The site studied here on the heme-degrading monooxygenase HmoA, from Actinomycetes, poses a problem of mixed chemistry. Its helices place acidic side chains close to arginines, while the neighbouring strands and loops add valine, proline and tryptophan. An antibody Fv has to accommodate both signs of charge and a nonpolar surface within one footprint. All structures and outcomes here are computed rather than measured, with effects on binding inferred from how the predicted complexes rate at their interfaces.

Target sequence: MTVFVTVAAKVKPGSGPGFEEAFAKVSATVKGTPGHVSDRLLRDGSDADRFVLLGTWESEEKFRAWEDAPVHREMTVPFREFWAGPVERTIYHLAVDGADAPGAGR

Starting Fv: VH: QVQLVQSGAEVKKPGASVKVSCRASGYGITSLIISWVRQAPGQGLEWMGWIDGFYLTSDYSQKLQGRVTMTTDTSTNTVYMELRTLQSDDTAVYYCARVKRTYDRGVYWRHLDVWGQGTTVTVSS VL: DVVMTQSPLSLPVTLGQPASISCRSSQSLLLGNGNNDLNWFQQGPGQSPRRLIYKASDRASGVPDRFSGSGSGTDFTLKISRVEAEDVGVYYCMQNLQGRATFGGGTKVEIK

HC and LC denote the binder's heavy and light chains, numbered sequentially rather than by an antibody scheme. Each candidate is built on and compared with the baseline, the best design up to that point.

## Candidate 1: HC Y55F and R101F

With HC Y55F and R101F together, the modelled interaction gets much weaker, so the starting design remains the baseline. There, HC Y55 in CDR-H2 rests against target V7, E67, V87 and R89, hydrogen bonds to E67 and pairs its backbone with V87. HC R101 in CDR-H3 forms a salt bridge with target D68, despite lying near R73 and R89. The phenylalanines remove both a hydroxyl and a charge, and the variant has no reliable placement. Either loss could be responsible.

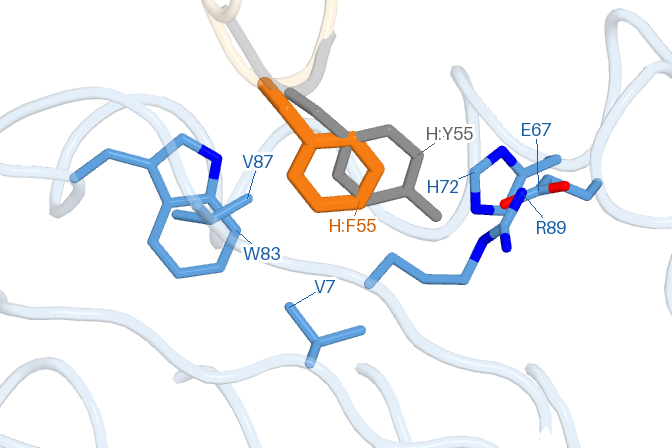
HC Y55F is overlaid on the earlier design's pose near target E67, V87 and R89, with the old side chain gray, the new one orange and target residues blue. Here and below, any dashes link polar atoms that lie close in one sampled model; some don't hold up in repeat predictions, and the text doesn't count them.

## Candidate 2: HC Y55W

HC Y55W weakens the modelled interaction and is dropped. The binding mode becomes uncertain, so the new contacts cannot be read. Tryptophan is still aromatic, but it is bulkier and probably cannot reproduce the tyrosine's hydrogen bond to target E67.

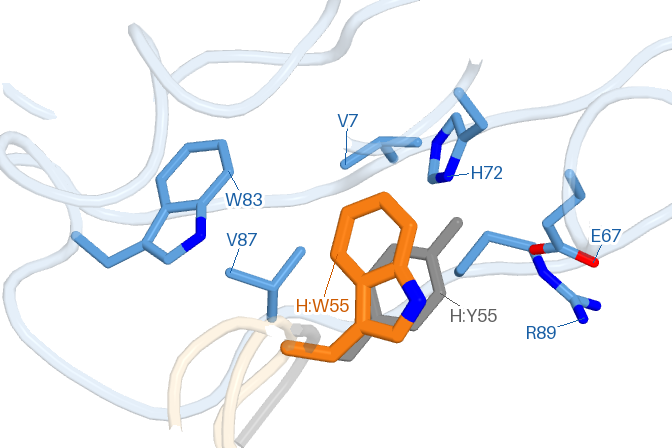
HC Y55W is shown with target V7, E67, V87 and R89.

## Candidate 3: HC F54Y and Y108L

Pairing HC F54Y with Y108L gives a much stronger modelled interaction, and this becomes the baseline. HC F54 in CDR-H2 lies against target H72, R73 and T76. The tyrosine instead contacts H72, R80 and W83 and gains a hydrogen bond to T76, while keeping the backbone bond to R80. In CDR-H3, HC L108 retains the contact with target R64 but gives up the hydrogen bond to D68.

HC R101 also gains a salt bridge with target E67, and now sits near R64 rather than R73. The added polar contacts plausibly help, but neither edit can be credited alone.

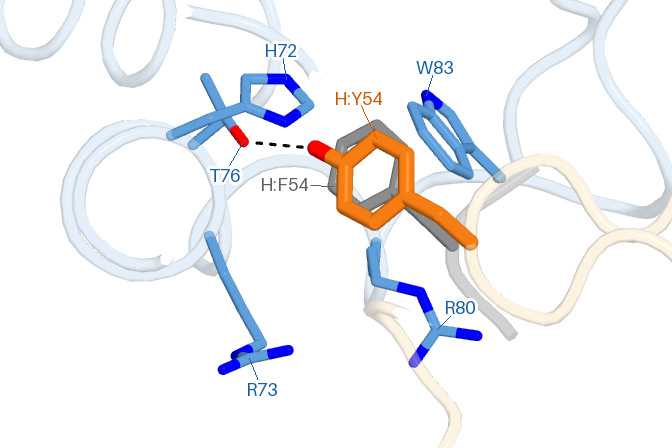
HC F54Y is shown with target H72, R73, T76, R80 and W83.

## Candidate 4: HC S31D and Y55H

The modelled interaction is far weaker with HC S31D and Y55H, and neither is kept. HC S31 in CDR-H1 only grazes target R73, whereas HC Y55 holds E67, V87 and R89. No dependable pose emerges. Histidine may be too short to reach E67, although the aspartate could also contribute to the loss.

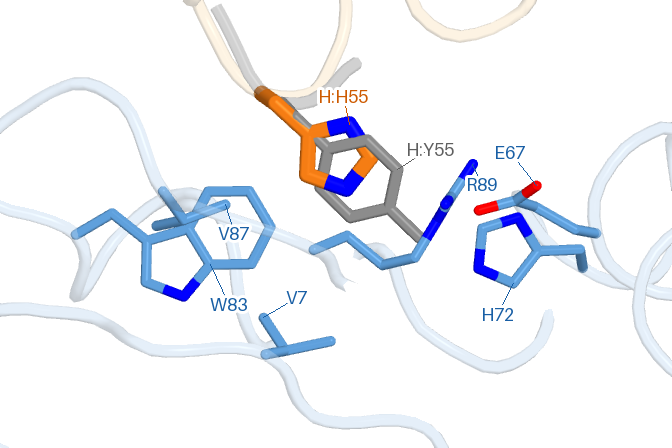
HC Y55H is overlaid on the earlier design's pose beside target E67, V87 and R89.

## Candidate 5: HC T57R

HC T57R makes the modelled interaction much weaker, leaving the baseline unchanged. The CDR-H2 threonine makes only glancing contact with target P86, V87 and E88. Arginine could in principle pair with E88, but the complex is no longer placed with confidence. The contacts do not explain the loss.

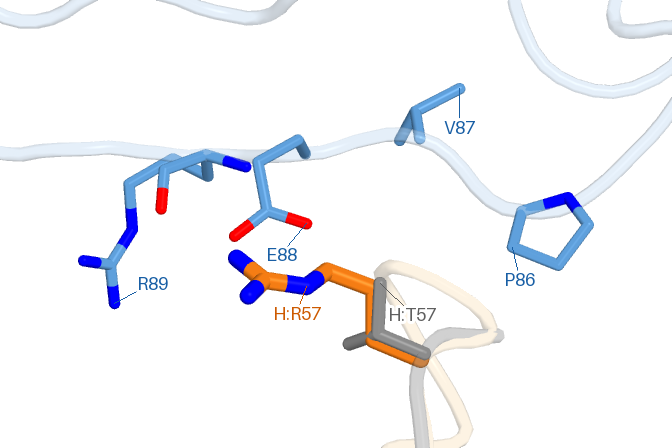
HC T57R is overlaid on the earlier design's pose near target P86, V87, E88 and R89.

## Candidate 6: HC Y55R

After HC Y55R, the modelled interaction weakens sharply, and the edit is discarded. The predicted pose is unreliable. Arginine offers a charge for target E67, but it removes the ring lying against V87 and R89 and may repel the latter. Together with the tryptophan result, this suggests that the position needs tyrosine's particular combination of shape and hydroxyl.

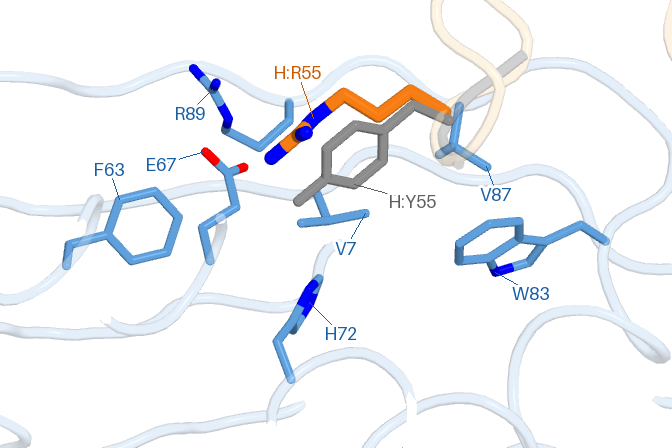
HC Y55R is overlaid on the earlier design's pose among target V7, E67, V87 and R89.

## Candidate 7: HC G28Y

A much weaker modelled interaction follows HC G28Y, so the glycine stays. This CDR-H1 residue only brushes target R73, and the tyrosine variant has no trustworthy pose. A large ring may crowd the site, or the loop may need glycine's backbone freedom, but the contacts cannot distinguish these explanations.

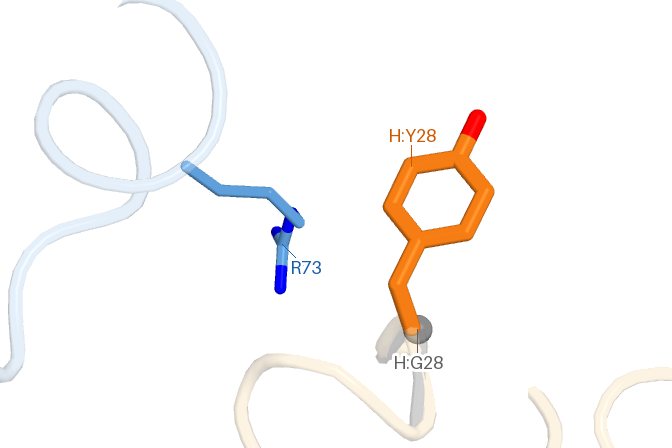
HC G28Y is overlaid on the earlier design's pose next to target R73.

## Candidate 8: HC Y54E

HC Y54E greatly weakens the modelled interaction and is not carried forward. The baseline tyrosine fits against target H72, R80 and W83 and hydrogen bonds to T76, while glutamate leaves the docking uncertain. Since both phenylalanine and tyrosine support a pose, the aromatic ring probably matters more here than a charge complementary to R80.

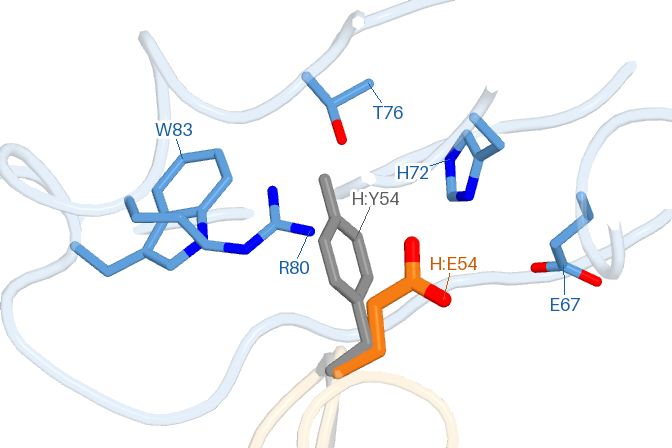
HC Y54E is shown with target H72, T76, R80 and W83.

## Candidate 9: HC Y103R

With HC Y103R the modelled interaction gets weaker, and the baseline stands. The CDR-H3 tyrosine lies along target E60, E61 and R64 and hydrogen bonds to E60. Arginine makes a salt bridge with target D68, but leaves both glutamates and brings positive charge against R64. Other contacts shift too, with HC D52 pairing with target R73 and HC Y55 losing its packing against E67. The new ion pairs apparently do not repay these losses.

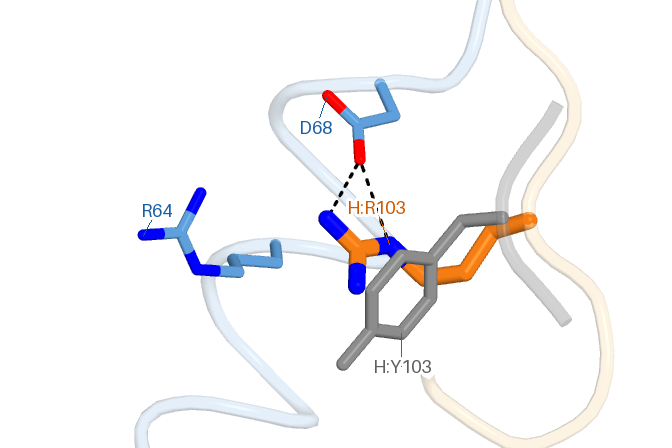
HC Y103R is shown with target R64 and D68, with the old binder overlaid on the new pose.

## Candidate 10: HC L56M

HC L56M strengthens the modelled interaction and joins the baseline. The CDR-H2 leucine rests on target P86 alone, whereas methionine also reaches R80, W83 and G85. Its longer, unbranched side chain probably follows this surface more closely. In addition, HC Y55 gains contact with target W83, and HC T72 hydrogen bonds to target R80.

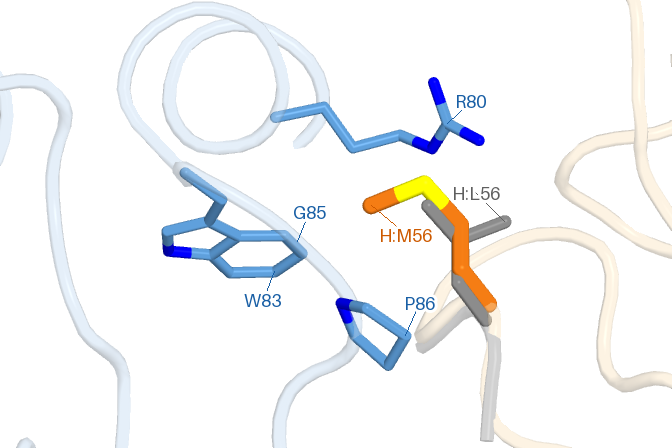
HC L56M is shown with target R80, W83, G85 and P86.

## Candidate 11: HC L108E

The modelled interaction weakens with HC L108E, so leucine is retained. Glutamate replaces the packing against target R64 with a salt bridge to the same residue. An exposed ion pair competes with water, and may be worth less here than covering the arginine with a nonpolar side chain.

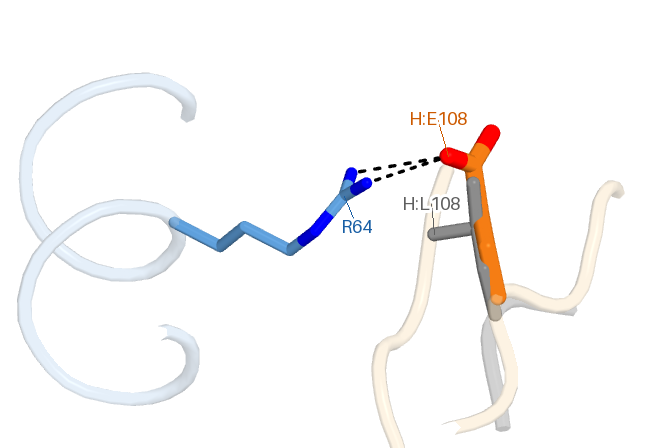
HC L108E is shown with target R64.

## Candidate 12: HC S31G

HC S31G leaves the modelled interaction far weaker and is set aside. Serine has only marginal contact with target P70 and R73, yet the glycine variant yields no reliable pose. Such light contacts do not account for the drop. Extra flexibility in CDR-H1 is one possible cause.

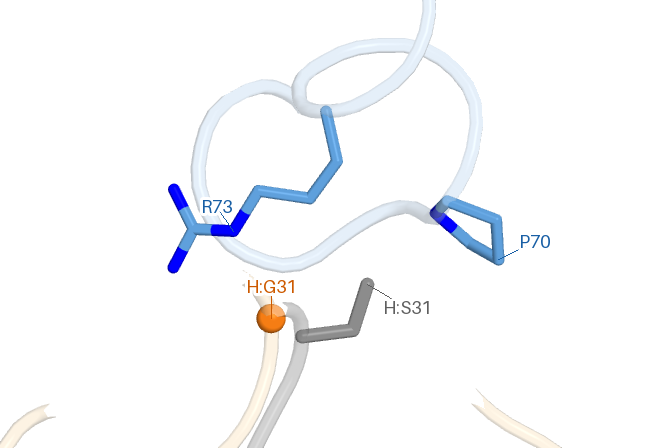
HC S31G is overlaid on the earlier design's pose near target P70 and R73.

## Candidate 13: HC G53D

With HC G53D the modelled interaction gets stronger, and the edit enters the baseline. The CDR-H2 glycine's backbone hydrogen bond to target R80 gives way to a salt bridge between aspartate and target R73. HC I29 now contacts R73 too, and HC T30 moves its packing from target R80 to A69 and P70. HC Y54 loses hydrogen bonds to target T76 and R80, but the closer engagement around R73 appears to outweigh this.

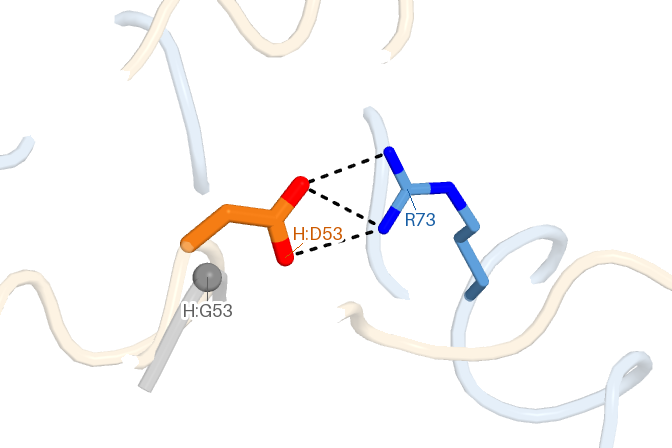
HC G53D is shown with target R73.

## Candidate 14: HC S31N and T57K

Together, HC S31N and T57K make the modelled interaction stronger, and both are kept. Where serine only skims target H72 and R73, asparagine hydrogen bonds to both and lies against R73. Lysine replaces threonine's faint contacts with packing on target V87 and E88 and a salt bridge to E88.

The contribution of each edit is unresolved. Arginine at HC 57 fares badly on an earlier baseline, so positive charge alone is not a sufficient explanation. Side-chain shape or the surrounding edits may matter.

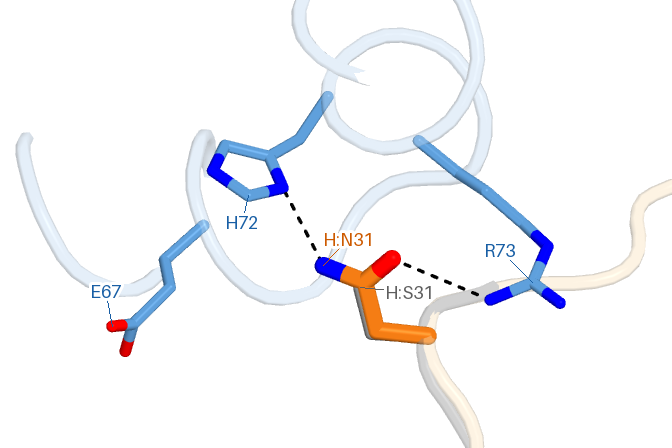
HC S31N is shown with target E67, H72 and R73.

## The resulting design

Candidate 14 is the best overall, with a confidently predicted interface and a much stronger modelled interaction than the start. It carries HC S31N, G53D, F54Y, L56M, T57K and Y108L. The LC is unchanged, and the predicted contacts come from the HC.

Final Fv: VH: QVQLVQSGAEVKKPGASVKVSCRASGYGITNLIISWVRQAPGQGLEWMGWIDDYYMKSDYSQKLQGRVTMTTDTSTNTVYMELRTLQSDDTAVYYCARVKRTYDRGVLWRHLDVWGQGTTVTVSS VL: DVVMTQSPLSLPVTLGQPASISCRSSQSLLLGNGNNDLNWFQQGPGQSPRRLIYKASDRASGVPDRFSGSGSGTDFTLKISRVEAEDVGVYYCMQNLQGRATFGGGTKVEIK

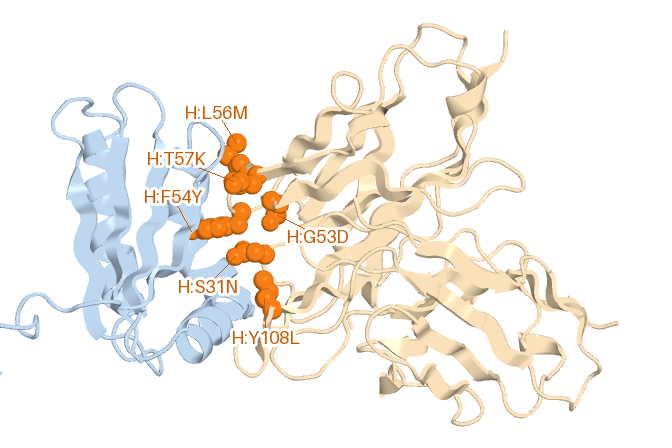
The whole final complex is shown with the target pale blue, the binder pale orange and the side chains that differ from the start as orange spheres.

## What the predictions favor

The predictions favor an interface centred on CDR-H2. HC 55 prefers tyrosine, which hydrogen bonds to target E67 and lies against V87 and R89. HC 54 suits an aromatic ring among target H72, T76 and R80, and HC 56 a flexible nonpolar chain over W83 and G85. Target R73 is well served by aspartate at HC 53.

In CDR-H3, the favored design keeps HC Y103 along target E60, E61 and R64, and HC L108 against R64. It also pairs HC R101 with target E67 and D68, though that arginine is never tested alone. HC N31 beside target H72 and R73 and HC K57 beside target E88 are supported only as a pair.

The predictions argue against replacing HC Y55, putting a large ring at HC 28, or using glycine at HC 31 or arginine at HC 57. They also disfavor trading the packed side chains at HC 54, 103 and 108 for the charged ones tried, even where a salt bridge results.